# Shaping a nanobody against a ribonuclease P protein

The surface to keep in mind is a helical stretch near the target's C-terminus, together with a neighbouring loop. The target was the protein component of ribonuclease P from Dermabacteraceae, and the binder was a nanobody. Every structure and binding outcome here came from computation, and none was measured in an experiment.

Target sequence: MRAASRLRHNDDFRLTTRQGVSAARSHVVVHLAILSSPEVKRIQEEPRVGFVVSKKVGNSVVRSRTKRRLREIMRARLDRLPAYATVVVRTRAGINDIGHDTLVSEVDSALTSALGKLAKRNATHEGTRG

Starting nanobody: QVQLQESGGGLVQAGGSLRLSCTTSGLTFSNTLMSWFRQAPGEEREFVGAIVAKDGNTDYADSVKGRFTISRDNAKNTFYLQMNSLKTEDTAVYYCAALRLSGGGPPERWFYWGQGTQVTVSS

Predicted starting complex, target first:
Amino acid sequence: MRAASRLRHNDDFRLTTRQGVSAARSHVVVHLAILSSPEVKRIQEEPRVGFVVSKKVGNSVVRSRTKRRLREIMRARLDRLPAYATVVVRTRAGINDIGHDTLVSEVDSALTSALGKLAKRNATHEGTRG
Amino acid sequence: QVQLQESGGGLVQAGGSLRLSCTTSGLTFSNTLMSWFRQAPGEEREFVGAIVAKDGNTDYADSVKGRFTISRDNAKNTFYLQMNSLKTEDTAVYYCAALRLSGGGPPERWFYWGQGTQVTVSS
Repeated sequence: MRAASRLRHNDDFRLTTRQGVSAARSHVVVHLAILSSPEVKRIQEEPRVGFVVSKKVGNSVVRSRTKRRLREIMRARLDRLPAYATVVVRTRAGINDIGHDTLVSEVDSALTSALGKLAKRNATHEGTRG
Repeated sequence: QVQLQESGGGLVQAGGSLRLSCTTSGLTFSNTLMSWFRQAPGEEREFVGAIVAKDGNTDYADSVKGRFTISRDNAKNTFYLQMNSLKTEDTAVYYCAALRLSGGGPPERWFYWGQGTQVTVSS
């Protein structure tokens, strides 16, 4: 995954998780926000993705492998994200016990759900985004 | 110019089925999340479900899961909502909506609405 597609700063992680929409599945939570308002410090049109791997997942080797699995899955899905999107993928318990196809299915389902929730949010406000 | 046009609405008895269509123009279809919403009089618009055009991944509101199916025909730039086992509480104006999934130029408008089609379910 290119450096420009990585969410890097704690403030952007916090904005995405606290102000964005979210969808949970058995082993992942996907947070999605549009960070395009004038109050945002780091506005970027290209989507960015960050990962939160809990220490409960395992030791540093296990956590690094888990993060690599999620990064590879999300690298192939950048074209599903609207402009100015930020995504945070958070692990849940048991993620090391499931196969690749199951994890992909959960990420795809959660991402689709988060996108739908973003669409609902826009419908409620009837707003134009800049 | 982006246009979305719903069709297929009408009157149907409870337990029946109906298929709505949403034809799109002015969008790069493969870079679209298509959503269906509905709105009964005096209510806010309710999310019904969504599909990612590129790969067909779907999500549905709990109230319709198992009864409604969203699909697409990429060659026709068309999305469908198949509604089965209809209930009187499904009566609403149904809207298709499109969210652009890839960016380019100023993002002044990410989200587009159709004009709506009436679905009435009689007991």

Residues are numbered sequentially along each chain, without an antibody numbering scheme. At the start, the binder's Leu33, Phe37, Phe47 and Trp113 lay along the target's helix, between Leu115 and Ala123. In CDR2, Lys54 and Asp55 formed salt bridges with Asp79 and Arg80 in the target's loop, and CDR3 reached both loop and helix. Each variant was built on the best design so far, the current lead, and compared with it.

## 1. Leu99Tyr

Leu99Tyr was expected to weaken binding. In the starting design, this CDR3 leucine only grazed the target's Leu115 and Leu118. With tyrosine, the complex could not be placed reliably, so we can only infer that a rigid ring with a hydroxyl suited this greasy spot poorly.

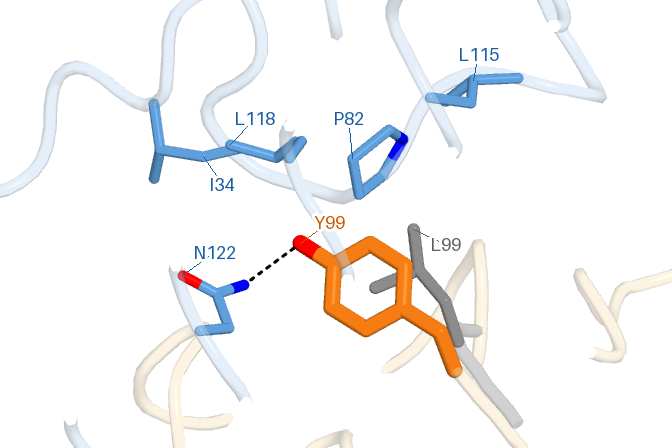
Leu99Tyr near the target's Pro82, Leu115 and Leu118, with the old side chain gray, the new one orange and target residues blue. In every panel, a dashed line is a polar contact in that particular model; only those that persist from model to model count as bonds in the text.

## 2. Leu99Lys

The short version for Leu99Lys: likely much worse binding. Again, no dependable pose emerged. Lysine would bring a charge toward the target's Leu115 and Leu118, and shedding water beside such nonpolar neighbours was probably costly.

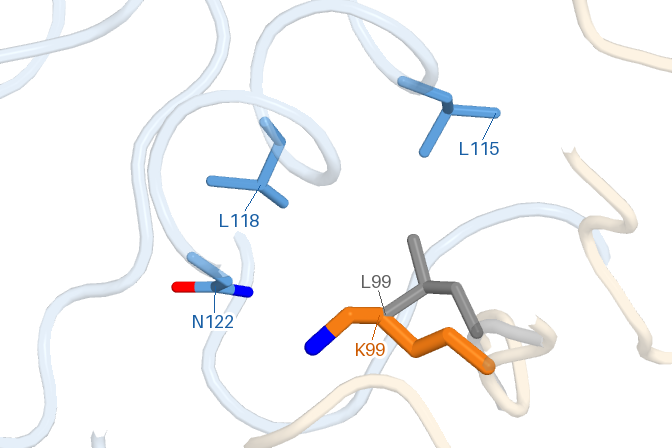
Leu99Lys laid onto the earlier design's pose, beside the target's Leu115, Leu118 and Asn122.

## 3. Gly103Ala

Computationally, the binder carrying Gly103Ala bound comparably to the current lead. Glycine and alanine both just brushed the target's Ala83, suggesting room for a methyl group but little use for it. Some extra packing appeared elsewhere along the helix without shifting the outcome, and the starting design remained the lead.

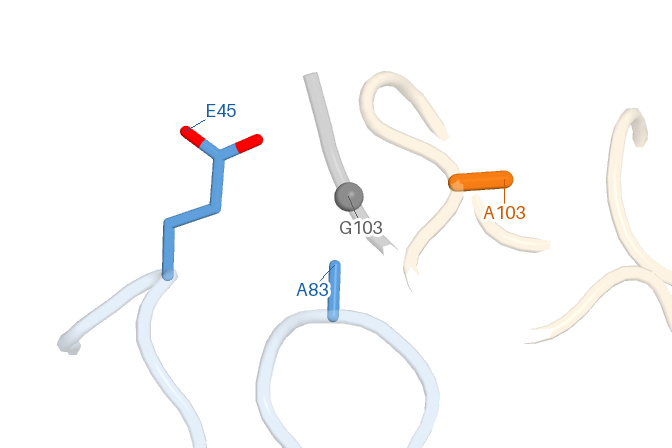
Gly103Ala with the target's Glu45 and Ala83.

## 4. Val52Thr/Arg109Asn

Introducing Val52Thr/Arg109Asn brought a predicted decline in binding. The binder's Val52 had rested against the target's Thr112, while its Arg109 had no lasting contact. The variant's pose was uncertain. Swapping a valine methyl for a hydroxyl may have spoiled the packing, but the two changes could not be separated.

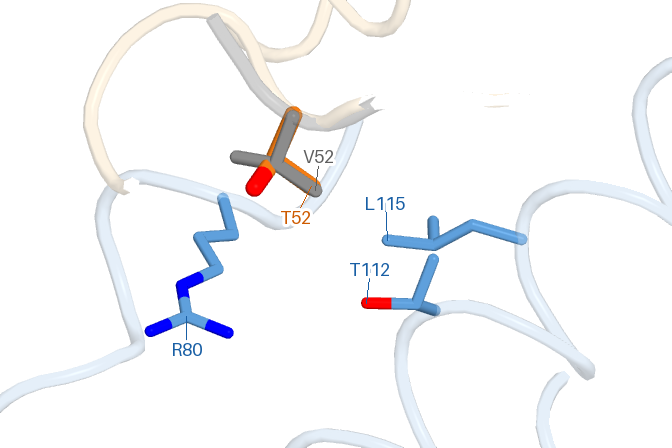
Val52Thr near the target's Arg80, Thr112 and Leu115.

## 5. Asp55Pro

Asp55Pro was expected to weaken binding severely. The aspartate had formed a salt bridge with the target's Arg80. Proline removes that charge and also constrains the CDR2 backbone, and either effect could explain why no trustworthy pose was found.

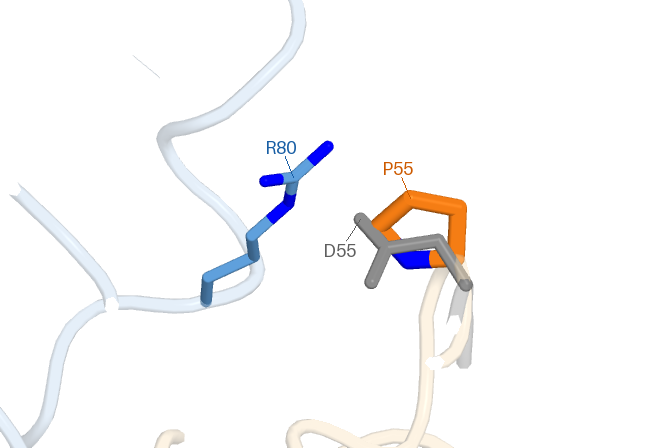
Asp55Pro beside the target's Arg80.

## 6. Leu101Ile/Ser102Leu

For Leu101Ile/Ser102Leu, the verdict was likely worse binding. The binder's Leu101 had nestled against the target's Arg80 and Leu115, with Ser102 skimming Asp79 and Leu81. Isoleucine branches closer to the backbone and might have disturbed that fit, but the pose was unresolved and neither change was tested alone.

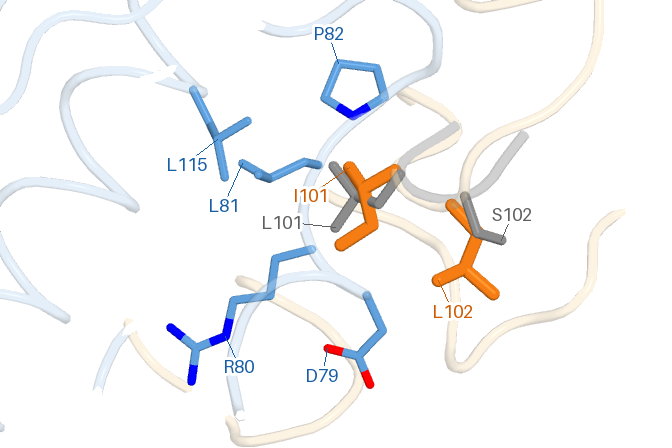
Leu101Ile/Ser102Leu by the target's loop from Asp79 to Pro82 and its Leu115.

## 7. Leu99Ser

In the model, the binder carrying Leu99Ser bound far less favorably than the current lead. Serine is short and polar, so it would give up leucine's light contact with the target's Leu115 and Leu118. The pose was again unreliable. Taken with tyrosine and lysine, this suggested that the position needed a nonpolar chain.

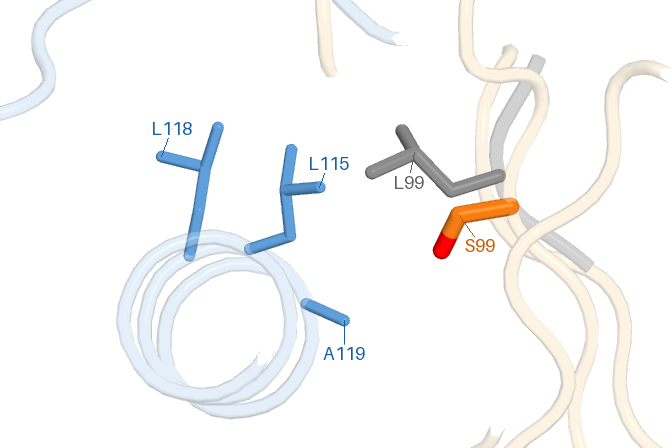
Leu99Ser facing the target's Leu115, Leu118 and Ala119.

## 8. Asp59Ile/Phe111Ile

With Asp59Ile/Phe111Ile came a computed decline in binding. The binder's Asp59 had made a salt bridge to the target's Arg25 and a hydrogen bond to Ser113, and an isoleucine side chain can make neither. Its Phe111 had covered the target's Ala119 and Asn122. With no firm pose, either loss could have been responsible.

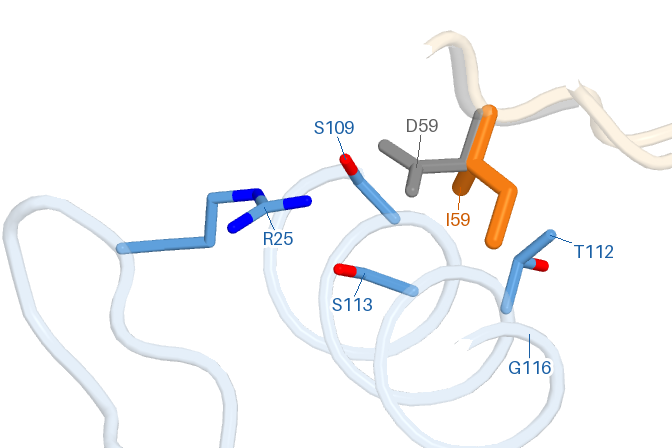
Asp59Ile laid onto the earlier design's pose, near the target's Arg25, Thr112 and Ser113.

## 9. Trp110Gln

Trp110Gln was expected to improve binding greatly. The CDR3 tryptophan had leaned on the target's Ile34 and Tyr84, whereas glutamine hydrogen-bonded to the backbone of Ala83. Elsewhere, the binder's Leu99 now met the target's Pro82 and its Pro107 met Ser36, although Val52 left Thr112.

Notice that a large aromatic contact was not automatically an asset. A slimmer, polar side chain plausibly let CDR3 settle more comfortably against the loop. This variant became the current lead.

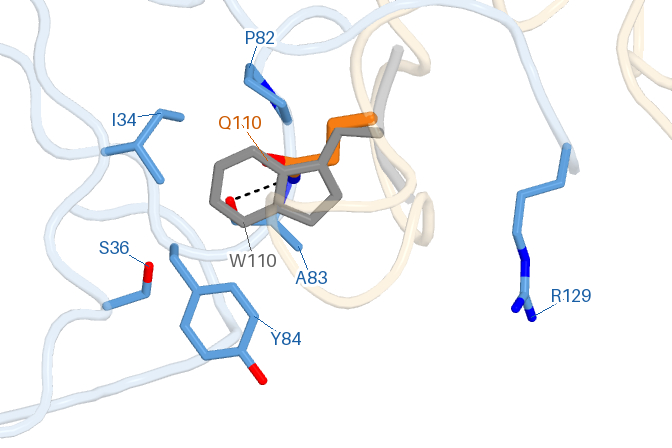
Trp110Gln among the target's Ile34, Ala83 and Tyr84.

## 10. Leu33Phe/Ser102Ala

In short, Leu33Phe/Ser102Ala meant likely better binding. In the current lead, Leu33 in CDR1 touched the target's Thr112 and Leu115, and phenylalanine extended that coverage to Gly116. Glycine leaves an open patch on a helix, which a flat ring can cover.

At the binder's position 102, alanine kept serine's contact with the target's Asp79 and its backbone-to-backbone hydrogen bond with Leu81. The binder's Lys54, Asp55 and Leu101 gained packing on that loop, while its Asp59 lost the bridge to the target's Arg25. Both changes were carried forward, sharing the credit.

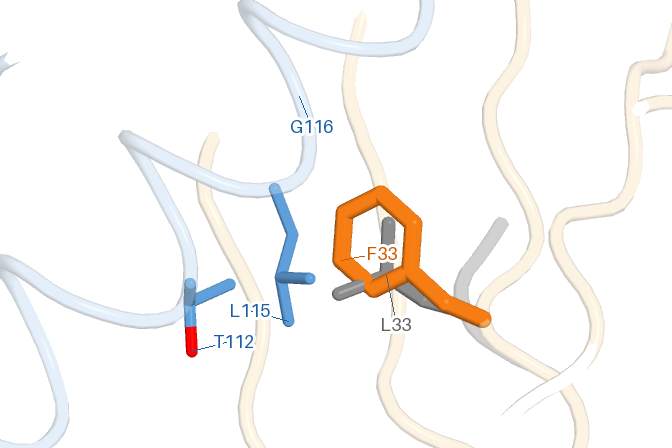
Leu33Phe over the target's Thr112, Leu115 and Gly116.

## 11. Asp59His/Gly103Val

Computationally, Asp59His/Gly103Val bound less favorably than the current lead. Histidine added the target's Thr112 to aspartate's contact with Ser113, and valine pressed on the target's Glu45, which glycine had hardly reached. But the binder's Ala102 lost both its packing on Asp79 and its backbone bond to Leu81 of the target. The bulkier valine next door may have pushed it away, though histidine could also have contributed.

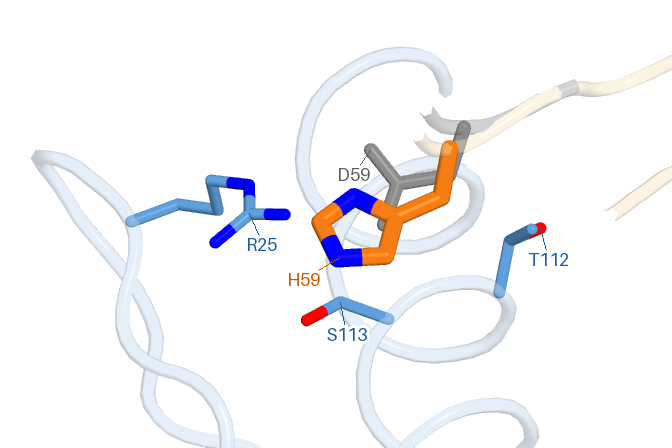
Asp59His with the target's Arg25, Thr112 and Ser113.

## 12. Asp55Ser/Phe111Val

Introducing Asp55Ser/Phe111Val produced a steep predicted decline in binding. Serine gave up the salt bridge and hardly reached the target's Arg80. Valine kept the target's Ala119 and Asn122 but lost phenylalanine's contacts with Ile34 and Leu118. Either could have mattered, although the result echoed Asp55Pro, which had removed the same charge.

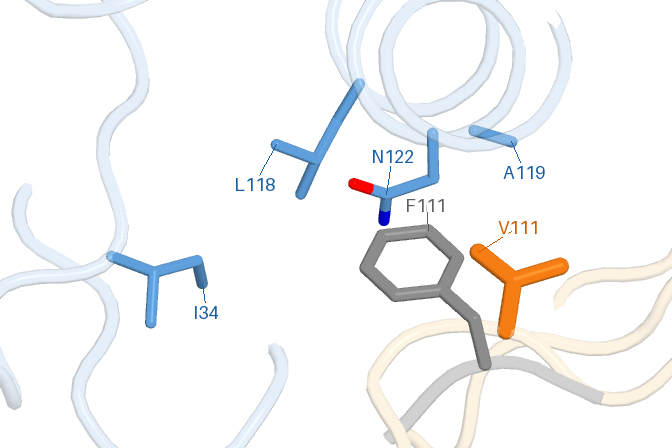
Phe111Val near the target's Ile34, Leu118, Ala119 and Asn122.

## 13. Leu99Met/Phe111Leu

Leu99Met/Phe111Leu was expected to improve binding. Leucine at 99 had rested on the target's Pro82, and methionine also reached Leu118 and Ala119. Its flexible, nonpolar chain seemed to supply what tyrosine, lysine and serine could not.

At the binder's position 111, leucine gave up the target's Ile34 and Leu118, kept Ala119 and Asn122, and gained Ala123 and a hydrogen bond from its own backbone to Glu126. The pose shifted as well, moving the binder's Ala102 from the target's Asp79 to Pro47 and bringing its Arg45 near the like-charged Arg129. Methionine may have compensated for the missing ring at Leu118, but neither change was isolated. The pair became the current lead.

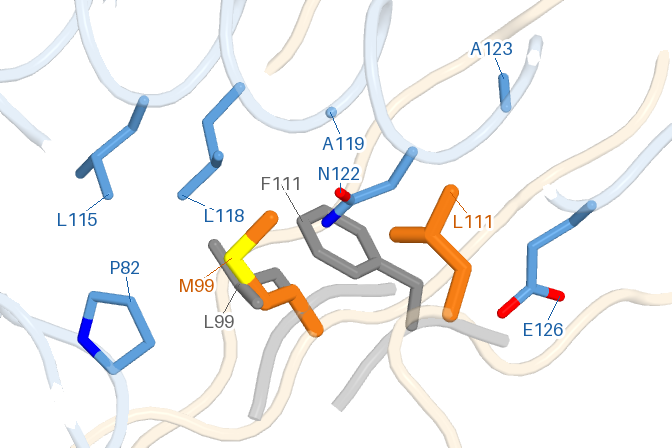
Leu99Met/Phe111Leu against the target's Pro82, Leu118, Ala119, Asn122, Ala123 and Glu126.

## 14. Asn57Pro

The short version for Asn57Pro: likely worse binding. Proline touched the target's Thr112 just as asparagine had, but the binder's Lys54 and Asp55 lost their packing on the target's Asp79 and Arg80. Proline's constrained backbone may have reshaped CDR2, so that its neighbours paid the price.

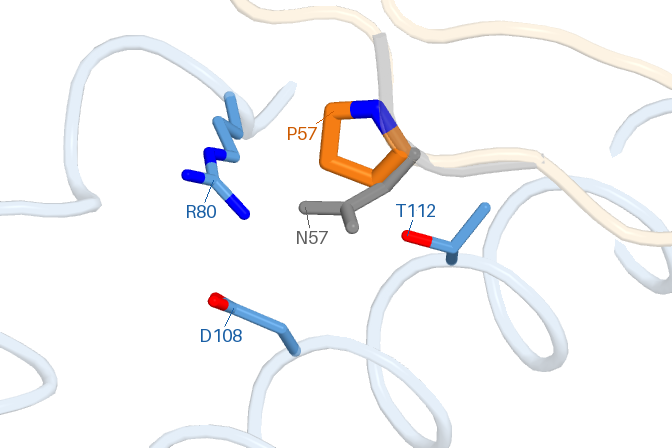
Asn57Pro near the target's Arg80, Asp108 and Thr112.

## 15. Asn57Ser/Ala102Gly

As modelled, the binder carrying Asn57Ser/Ala102Gly compared unfavorably with the current lead. Serine added a hydrogen bond to the existing contact with the target's Thr112, and glycine bonded to the backbone of Asp79 as well as Leu81. However, alanine's contact with the target's Pro47 vanished, and the binder's Met99 came away from Pro82 and Ala119. The new hydrogen bonds apparently could not make up for lost packing or, perhaps, a looser CDR3.

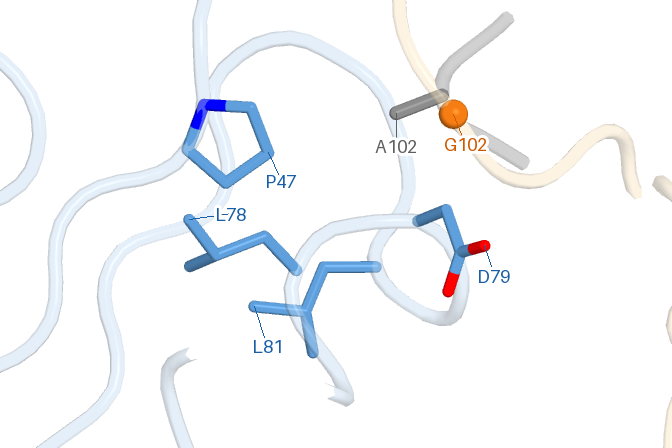
Ala102Gly beside the target's Pro47, Asp79 and Leu81.

## 16. Thr58Ser

Introducing Thr58Ser brought no appreciable shift in predicted binding. Both side chains only skimmed the target's Thr112, so this CDR2 methyl group seemed dispensable. The neighbouring Asp59 lost its own contact with that threonine at no evident cost, and the lead was unchanged.

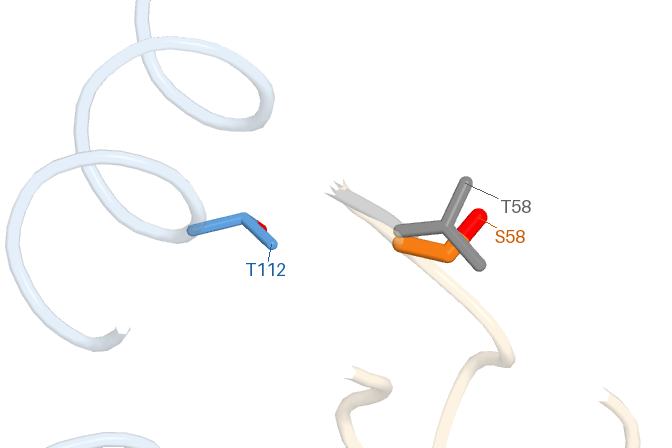
Thr58Ser next to the target's Thr112.

## 17. Phe33Leu/Ala102Leu

Phe33Leu/Ala102Leu was expected to leave binding about as it was. Returning to leucine at 33 kept the target's Leu115 but uncovered Gly116. Leucine at 102 retained the target's Pro47 and the backbone bond to Leu81, and added Asp79, while the binder's Met99 lost Pro82 and Ala119.

Gains and losses may have cancelled, and the lead stayed. Leucine at 102 was tolerable here, which cautions against blaming it alone for the Leu101Ile/Ser102Leu result.

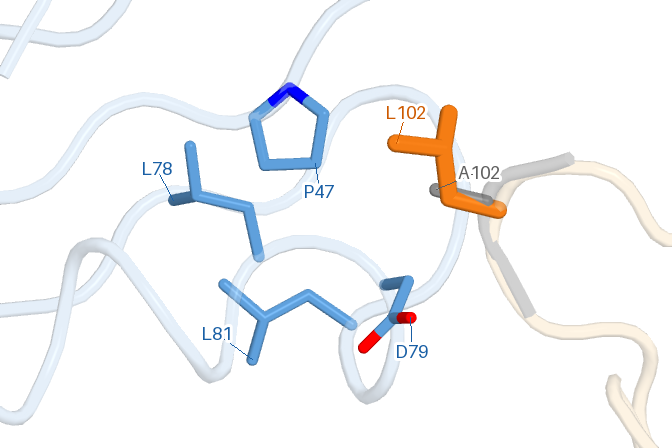
Ala102Leu among the target's Pro47, Leu78, Asp79 and Leu81.

## 18. Phe33Met/Asp59Gln

For Phe33Met/Asp59Gln, the forecast was much worse binding. Methionine kept the target's Leu115 but lost Gly116, and glutamine kept Thr112 but lost Ser113. The binder's Lys54 and Asn57 also lost packing on the target's Asp79 and Thr112, respectively. Since the previous variant had uncovered Gly116 with little net effect, a disturbed CDR2 was a reasonable suspect, though the contacts did not fully explain so large a drop.

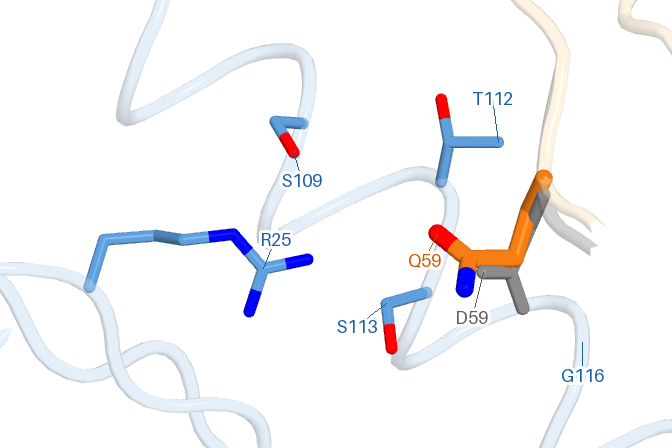
Asp59Gln near the target's Arg25, Thr112 and Ser113.

## What this target wants from a binder

The best design was variant 13, carrying Leu33Phe/Leu99Met/Ser102Ala/Trp110Gln/Phe111Leu. It was predicted to bind far better than the start, with a confidently modelled interface.

Final nanobody: QVQLQESGGGLVQAGGSLRLSCTTSGLTFSNTFMSWFRQAPGEEREFVGAIVAKDGNTDYADSVKGRFTISRDNAKNTFYLQMNSLKTEDTAVYYCAAMRLAGGGPPERQLYWGQGTQVTVSS

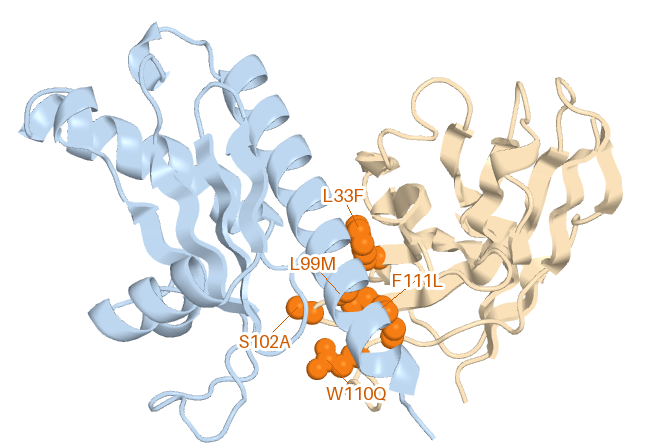
The whole final complex, with the target pale blue, the binder pale orange and side chains that differ from the start as orange spheres.

The predictions favored nonpolar coverage of the target's helix from Leu115 to Ala123, supplied by the binder's Phe33, Phe37, Phe47, Met99, Leu111 and Trp113. Position 99 did best with leucine or methionine, linking that helix to the target's Pro82. At 111, leucine featured in an improvement and isoleucine and valine in declines, always alongside another change.

At the target's loop, the predictions favored complementary charge and a close backbone fit: the binder's Lys54 opposite Asp79, Asp55 opposite Arg80, Leu101 against the loop, and alanine or leucine at 102, backbone-bonded to Leu81. The clearest single gain came from polar glutamine in place of tryptophan at 110, which in the final pose hydrogen-bonded to the target's Asn122 and, through its backbone, Glu126.

The binder's positions 58 and 103 tolerated small swaps. The predictions argued against tyrosine, lysine or serine at 99 and against proline at 55 or 57. They also suggested keeping Asp59 beside the target's Thr112 and Ser113, since every variant that replaced it fared worse, although each carried a second change.